Client: A tyrosine in one loop of my target, ribosome-binding factor A from Acholeplasmataceae, meets both a helix and a strand of my 65-residue minibinder.

The target is: MSISLERLQSLFLRELAVIVNKDRKIKGQMYFNITEVRITKDRSIATIFYTILSDEKEDLERANEILNSLNKQIRLELSKKVRDIRRMPELKFKYDDTLAYGNKIDKILKELNTKTE

The starting binder is: MEKLIELIRRFLKKVLGFNDEEVEEKVKKALENIKKNPDKDYVELEAHTKDGRTKKFYFVKDLEQ

Predicted complex (target, then binder):
Amino acid sequence: MSISLERLQSLFLRELAVIVNKDRKIKGQMYFNITEVRITKDRSIATIFYTILSDEKEDLERANEILNSLNKQIRLELSKKVRDIRRMPELKFKYDDTLAYGNKIDKILKELNTKTE
Amino acid sequence: MEKLIELIRRFLKKVLGFNDEEVEEKVKKALENIKKNPDKDYVELEAHTKDGRTKKFYFVKDLEQ
């Protein structure tokens, strides 16, 4: 029995949202919103897009560090929830700049407007 | 429950850019999802993103601290 790529991406999205935010080392530090999962056609790599509720650079850097440090543990927990696949993809966490980044760019453009005049 | 709802409000406002009225409408739907699915440890929320796509987002029900 094989699962379609689209269904696998949806399953990863839901399960990772729970796994990441219930992790004892993550809970209380930061809350992660998982916004999209893209899995390669050969299913070797899963890119996990996320946001956080802060746009401060220090928090963005800390979020990246937290997820990278816990990558193997998160992947292990995901493998317990997702069965009937030949191989669990390697996980790559990437900040979703399509949702938050646009607002930050708008602020930067407004600041430049006052300076160049 | 209060923490969960606040997380959802902040996400809808700050990340997705909804106004207060739209946020409260979606919070109401999230509360209905919670009542319909008492045995799940997550809440499913459906919302449009700025790119015009409808996406599903998942929030952990606060079981602790």

Consultant: That is target Tyr31, which binder Leu7 and Phe59 rest against. Every structure and binding outcome here is computed, not measured. Each variant applies substitutions to the working design, the best binder so far, and is compared with it.

Client: p.Tyr58Glu + p.Glu64Trp: good idea or bad idea for binding? Tyr58, on the binder's second strand, lies against target Leu13 and Arg14, while loop residue Glu64 grazes target Lys27.

Consultant: Bad idea; predicted binding drops sharply. No reliable bound arrangement emerges. Glutamate probably cannot cover the leucine and the arginine's hydrocarbon stem as a ring does, though Trp64 may share the blame.

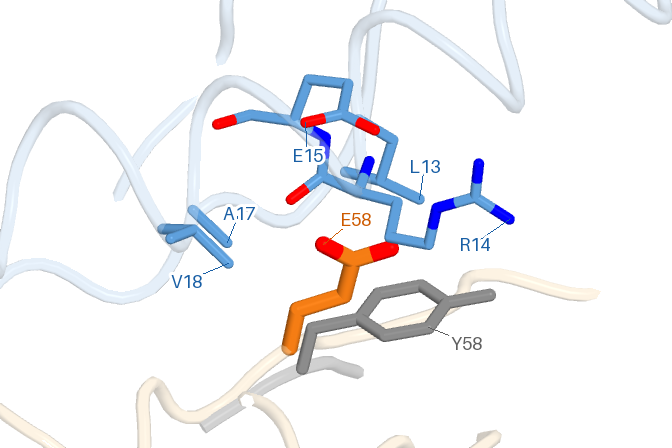
p.Tyr58Glu is overlaid on the earlier pose near target Leu13 and Arg14, with the old side chain gray, the new one orange and target residues blue. Only one of the repeated predictions is pictured each time, with dashes for its possible hydrogen bonds; only those that persist from model to model count as bonds in the text.

Client: What would you expect from p.Leu7Ile + p.Val60Ala? Leu7, in the first helix, touches target Tyr31. Val60, on the second strand, touches target Val18, Asn21 and Lys22, and its backbone hydrogen-bonds to Tyr31.

Consultant: Predicted binding strengthens, so this becomes the working design. Ile7 reaches target Leu53 as well as Tyr31, Ala60 keeps only the backbone bond, and binder Lys55 gains a hydrogen bond to the target's Thr35 backbone. A smaller residue may let the strand settle, but either substitution could be responsible.

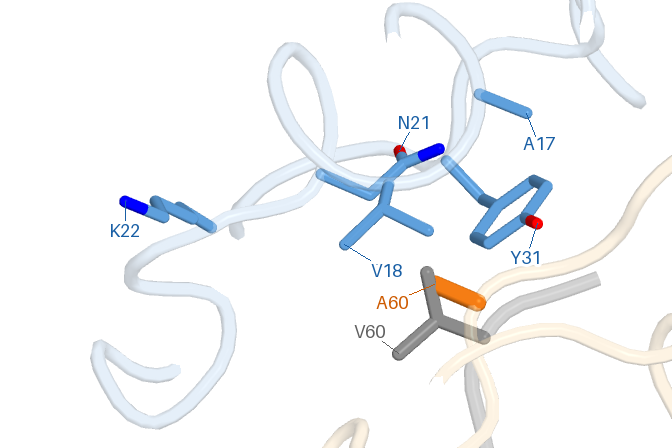
p.Val60Ala is shown with target Val18, Asn21, Lys22 and Tyr31.

Client: Does p.Arg10Tyr + p.Phe59Asn make the binder less effective? Helix residue Arg10 touches target Leu53 and bonds to its backbone; strand residue Phe59 leans on target Tyr31.

Consultant: Yes, less effective in the prediction. The binder shifts, with Tyr10 bonding to the backbone of target Ser54 and Asp55, and Asn59 to target Asn21 and Asn33. These bonds apparently cannot repay the lost aromatic packing and binder Lys55's lost links to target Thr35 and Glu36.

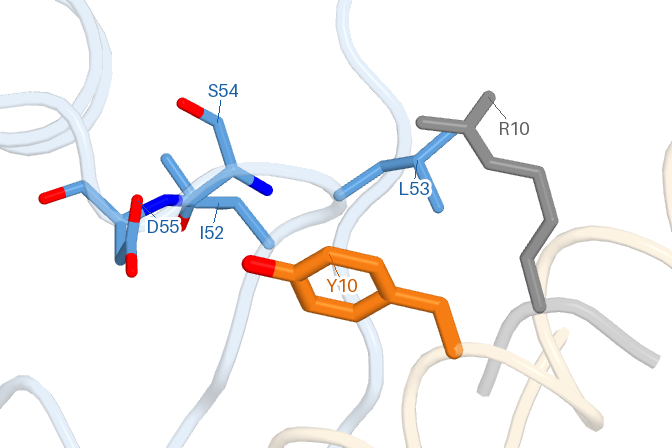
p.Arg10Tyr is shown with target Leu53, Ser54 and Asp55.

Client: Is p.Leu16Tyr + p.Lys50Ile + p.Glu64Leu a good idea? Helix residue Leu16 meets target Leu99. In the binder's loops, Lys50 has no stable partner and Glu64 now grazes target Lys25.

Consultant: Neither good nor bad. Predicted binding holds steady, and the working design stays. Tyr16 adds target Asn33 and Thr35, Leu64 meets target Asp23, Gln29 and Met30, and Ile50 remains free. The binder shifts and gives up some contacts with target Leu53, so gains and losses may cancel.

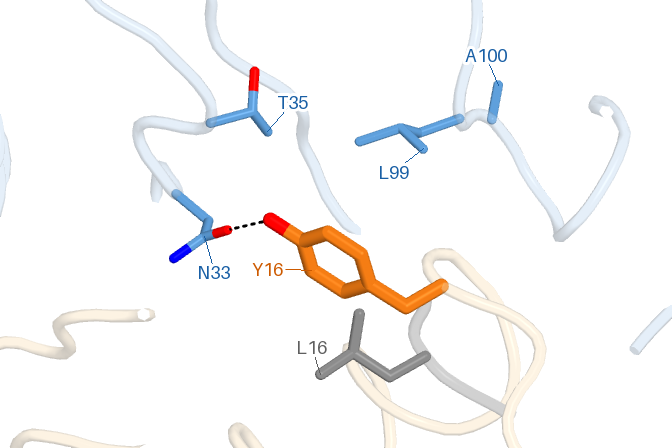
p.Leu16Tyr is shown with target Asn33, Thr35 and Leu99.

Client: What should p.Phe11Pro + p.Ala60Met + p.Gln65Met do to binding? Helix residue Phe11 covers target Asn33, Ala60 bonds to target Tyr31, and terminal Gln65 brushes target Arg24.

Consultant: It is expected to weaken binding greatly. Pro11 still meets Asn33, Met60 adds target Asn21 and Lys22, and Met65 finds no partner. The binder moves, and its Phe59 leaves Tyr31. Proline, lacking a backbone amide hydrogen, may disturb the helix, while methionine may crowd the strand.

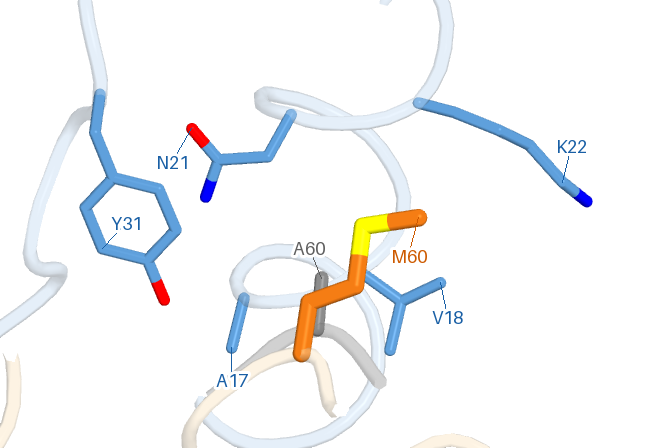
p.Ala60Met is shown with target Asn21, Lys22 and Tyr31.

Client: Does p.Phe11Trp + p.Leu63Tyr make binding less effective? Phe11 sits on target Asn33, and loop residue Leu63 on target Tyr31.

Consultant: Yes, predicted binding weakens. Trp11 adds target Leu53 and a hydrogen bond to Thr51, while Tyr63 adds target Asn21. However, binder Ile7 loses Leu53 and Arg10 loses its bond there, suggesting that the larger ring displaces its neighbours.

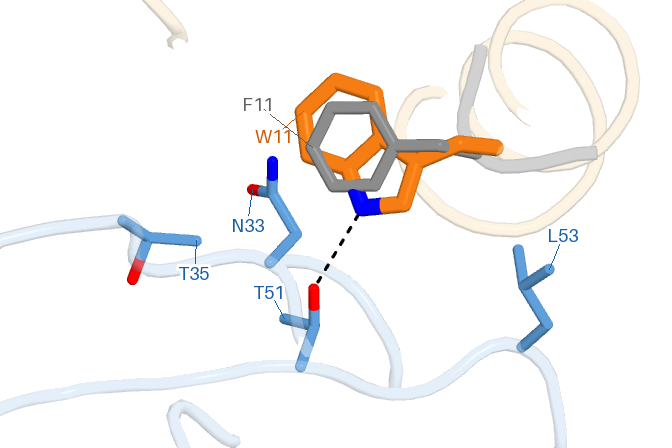
p.Phe11Trp is shown with target Asn33, Thr51 and Leu53.

Client: Good idea or bad: p.Lys3Trp + p.Phe11Leu + p.Phe59Glu? Helix residue Lys3 lies near the like-charged target Arg24, and the phenylalanines touch target Asn33 and Tyr31 respectively.

Consultant: Bad idea; modelled binding falls steeply, with no trustworthy placement of the binder. Removing both rings and putting a charge beside Tyr31 plausibly outweighs any relief from repulsion.

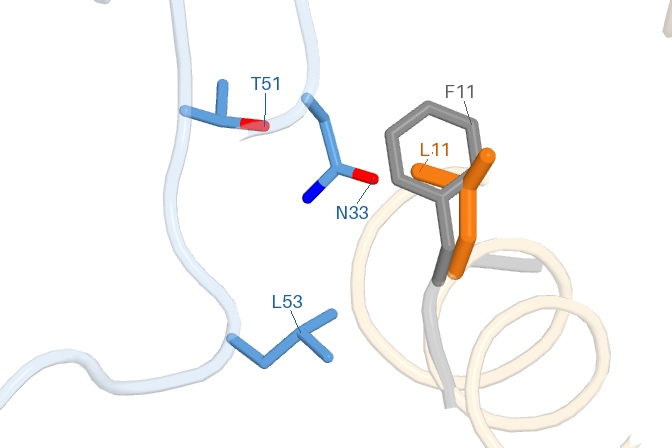
p.Phe11Leu is overlaid on the earlier pose near target Asn33, Thr51 and Leu53.

Client: How would p.Arg53Lys + p.Phe57Asp affect binding? Both are on the second strand, where Arg53 has no lasting contact and Phe57 covers target Thr35.

Consultant: It is predicted to weaken binding. Lys53 stays unengaged, Asp57 hydrogen-bonds to target Asn33, and binder Lys55 loses its salt bridge to target Glu36. A ring likely suits threonine's methyl group better than a carboxylate, which is costly to remove from water.

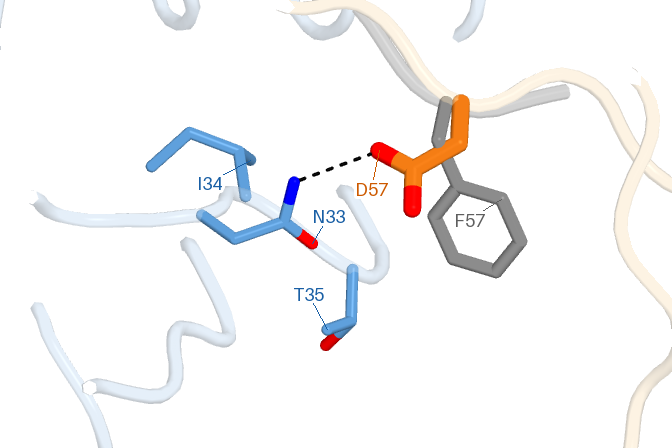
p.Phe57Asp is shown with target Asn33, Ile34 and Thr35.

Client: Is the binder less effective with p.Phe11Pro + p.Lys50Glu + p.Tyr58Glu? Phe11 meets target Asn33, Lys50 is free, and Tyr58 covers target Leu13 and Arg14.

Consultant: Yes, far less, by prediction. No convincing complex forms. Pro11 and Glu58 each appear in an earlier steep loss, so helix distortion and a missing ring are both plausible causes.

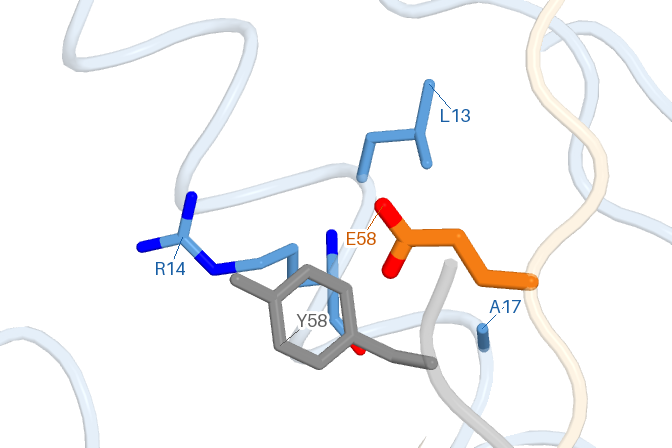
p.Tyr58Glu is shown with target Leu13, Arg14 and Ala17.

Client: Is p.Arg10Gln + p.Lys14Phe + p.Leu63Val a good idea or a bad one? Arg10 bonds to target Leu53, helix residue Lys14 skims that leucine, and Leu63 touches target Tyr31.

Consultant: Good idea; predicted affinity rises, and all three enter the working design. Gln10 touches Leu53 without the hydrogen bond, Val63 keeps Tyr31, and Phe14 has no consistent partner in this model. The contacts do not explain the gain.

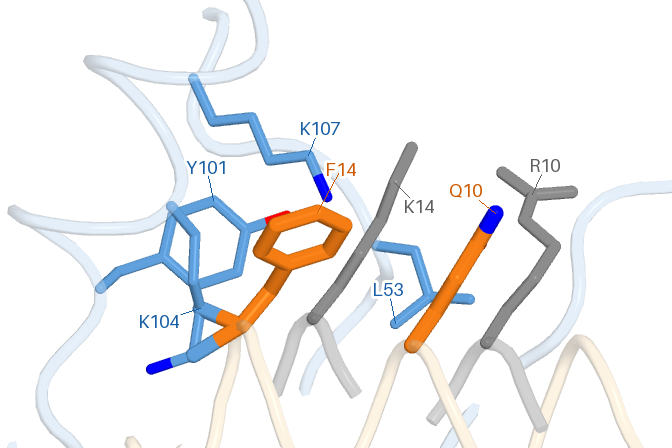
p.Arg10Gln + p.Lys14Phe is shown with target Leu53, Tyr101, Lys104 and Lys107.

Client: What do you expect of p.Val15Asn + p.Lys56Pro? Helix residue Val15 rests on target Leu99, and strand residue Lys56 hardly reaches target Leu13.

Consultant: Modelled binding tightens, and both are carried forward. Asn15 hydrogen-bonds to the backbone of Leu99 and lies against target Tyr101, while Pro56 remains marginal. The amide may satisfy an exposed backbone group, though proline could also help by restricting the binder's flexibility.

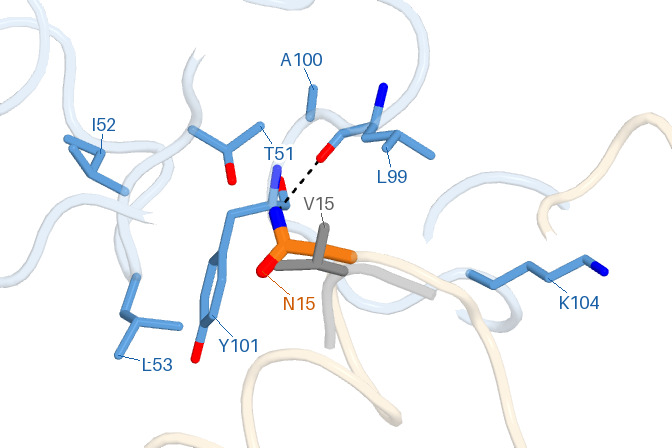
p.Val15Asn is shown with target Leu99, Ala100 and Tyr101.

Client: Does p.Glu2Lys + p.Lys50Arg make the binder less effective? Helix residue Glu2 has no regular contact, and Lys50 now grazes target Thr98.

Consultant: No; about equally effective as modelled, so neither is kept. Lys2 is free, and Arg50 only skims the target loop around Leu99 and Gly102. Both seem too peripheral to matter, and a new salt bridge from binder Arg53 to target Glu36 brings no evident benefit.

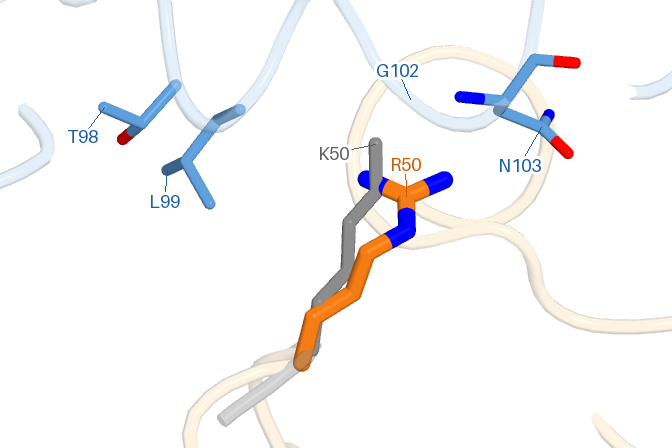
p.Lys50Arg is shown with target Thr98, Leu99, Gly102 and Asn103.

Client: p.Asp41Tyr + p.Tyr58Ile: good or bad? Loop residue Asp41 touches target Val18, and Tyr58 lies on target Leu13 and Arg14.

Consultant: Bad; computed binding drops heavily, leaving no dependable pose. Isoleucine is hydrophobic, which hints that position 58 needs the ring's breadth too, although the bulky Tyr41 could contribute.

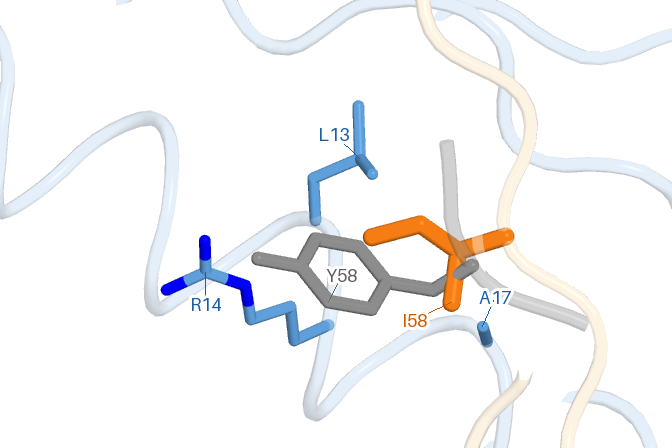
p.Tyr58Ile is shown with target Leu13, Arg14 and Ala17.

Client: What would p.Ile7Met + p.Asp41Met do, if anything? Ile7 spans target Tyr31 and Leu53, and Asp41 meets target Val18.

Consultant: It is expected to weaken binding a great deal. Both methionines keep the same partners, so the contacts offer no explanation. One possibility is that flexible side chains cost more to hold in place.

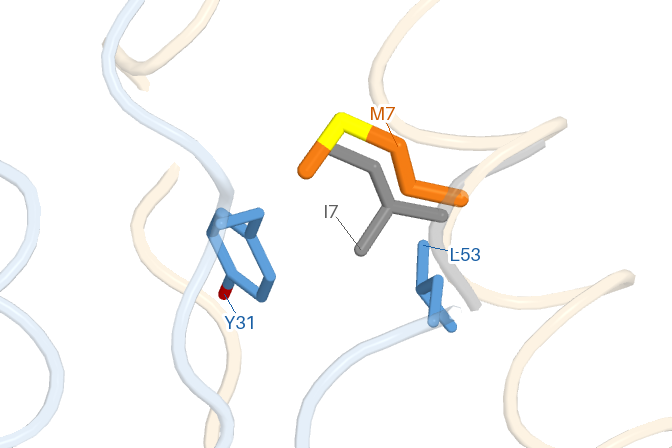
p.Ile7Met is shown with target Tyr31 and Leu53.

Client: Is binding less effective with p.Pro56Gly + p.Val63Ile? Pro56 brushes target Leu13, and Val63 sits against target Tyr31.

Consultant: Yes, much less in the prediction. Both positions keep their contacts, and binder Lys55 even gains a salt bridge to target Glu36, so the cause is unclear. Glycine may loosen the strand, or isoleucine may fit less comfortably.

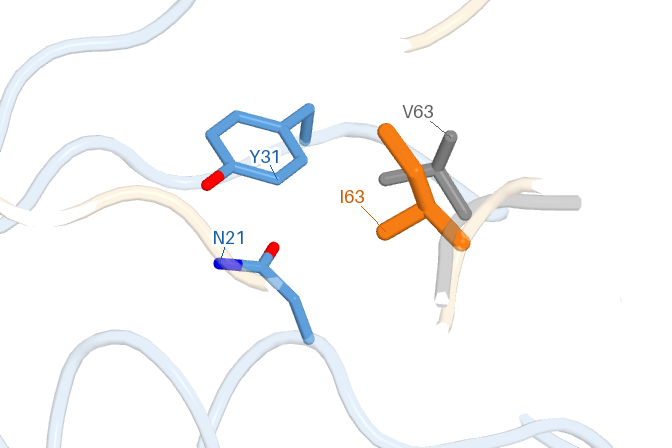
p.Val63Ile is shown with target Asn21 and Tyr31.

Client: Would p.Phe11Trp + p.Ala60Met be a good idea? Phe11 now covers target Asn33 and Thr35, while Ala60 has its backbone bond to target Tyr31.

Consultant: A bad one; expected affinity falls sharply. Trp11 trades Thr35 for target Leu53 and a bond to Thr51, and binder Ile7 again loses Leu53. Met60 adds target Val18, Asn21 and Lys22, the original valine's partners. Extra bulk seems to compromise the fit even as it adds contacts.

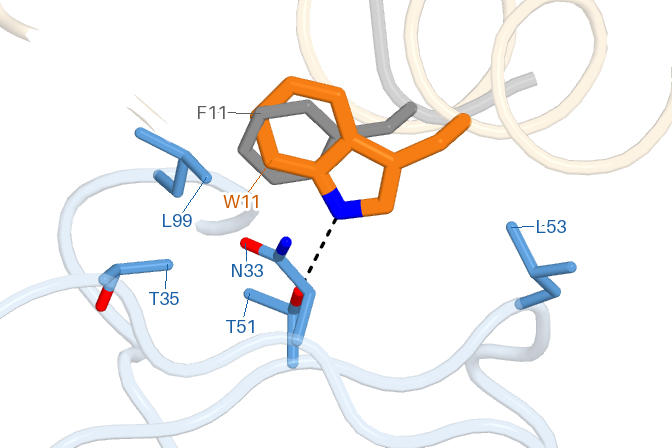
p.Phe11Trp is shown with target Asn33, Thr35, Thr51 and Leu53.

Client: How should binding respond to p.Lys50Arg + p.Lys55Phe? Lys50 skims target Thr98, and strand residue Lys55 hydrogen-bonds to the backbone of target Thr35.

Consultant: It is predicted to weaken greatly. Arg50 touches target Gly102, but Phe55 holds on to nothing. Since Arg50 is tolerated in an earlier variant, the likelier cause is Phe55, whose side chain cannot donate that hydrogen bond.

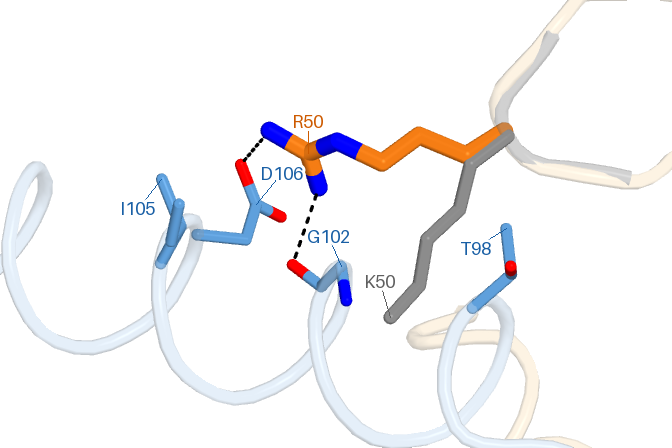
p.Lys50Arg is shown with target Thr98, Gly102, Ile105 and Asp106.

Client: Does p.Leu16Asp + p.Val63Ile leave the binder less effective? Leu16 rests on target Leu99, and Val63 on target Tyr31.

Consultant: Yes, far less effective as computed. Asp16 merely grazes target Ala100, the binder shifts, and its Phe11 leaves target Thr35. A charge likely suits Leu99 poorly. Ile63 keeps Tyr31 but features in another large loss, so it remains suspect too.

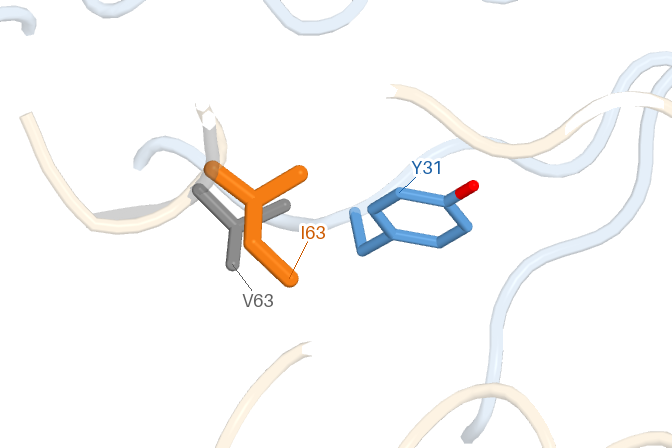
p.Val63Ile is shown with target Tyr31.

Client: Good idea or bad: p.Phe11Leu + p.Phe14Tyr? Phe11 covers target Asn33 and Thr35. In the current model, Phe14 lies against target Tyr101 and Asn103 and shares a backbone hydrogen bond with Gly102.

Consultant: Bad idea; predicted binding drops steeply. Leu11 keeps only Asn33, Tyr14 just brushes the target around Gly102, and binder Phe59 loses target Tyr31. Leucine may be too small to span the strand, and the added hydroxyl may unseat the ring; their effects cannot be separated.

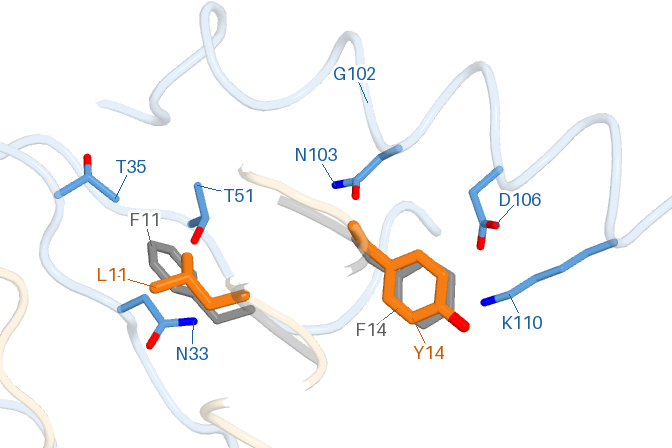
p.Phe11Leu + p.Phe14Tyr is shown with target Asn33, Thr35, Gly102 and Asn103.

Client: Which design comes out best?

Consultant: The one carrying p.Leu7Ile + p.Arg10Gln + p.Lys14Phe + p.Val15Asn + p.Lys56Pro + p.Val60Ala + p.Leu63Val. It is predicted to bind far better than the start, with a confidently modelled interface.

Its sequence is: MEKLIEIIRQFLKFNLGFNDEEVEEKVKKALENIKKNPDKDYVELEAHTKDGRTKPFYFAKDVEQ

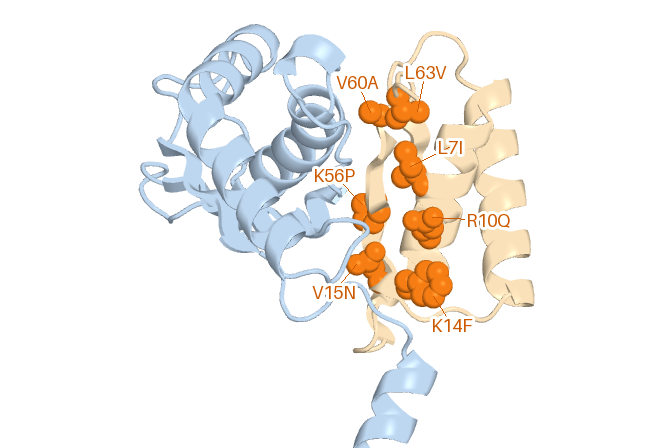
The whole final complex shows the target in pale blue and the binder in pale orange, with side chains that differ from the start as orange spheres.

Client: What does this target want from a binder?

Consultant: The substitutions come in groups, so single-position preferences are inferences. On the binder's helix, the predictions favor Ile7 across target Tyr31 and Leu53, and Phe11 over target Asn33 and Thr35. The target loop from Leu99 to Asn103 suits a plain aromatic ring at binder position 14, a hydrogen-bonding amide at 15 and a hydrophobic side chain at 16.

On the second strand, they favor Lys55 bonding to the target's Thr35 backbone, then rings at 57, 58 and 59, facing target Thr35, the Leu13 and Arg14 pair, and Tyr31 respectively. Compact Ala60 and Val63 complete the binder's hold on that tyrosine.

They argue against acidic residues at binder positions 16 and 57 to 59, proline or a different size at 11, methionine at 7, 41 or 60, glycine at 56, and extra bulk at 63. Above all, they favor preserving the existing rings and their fit over enlarging side chains to collect more contacts.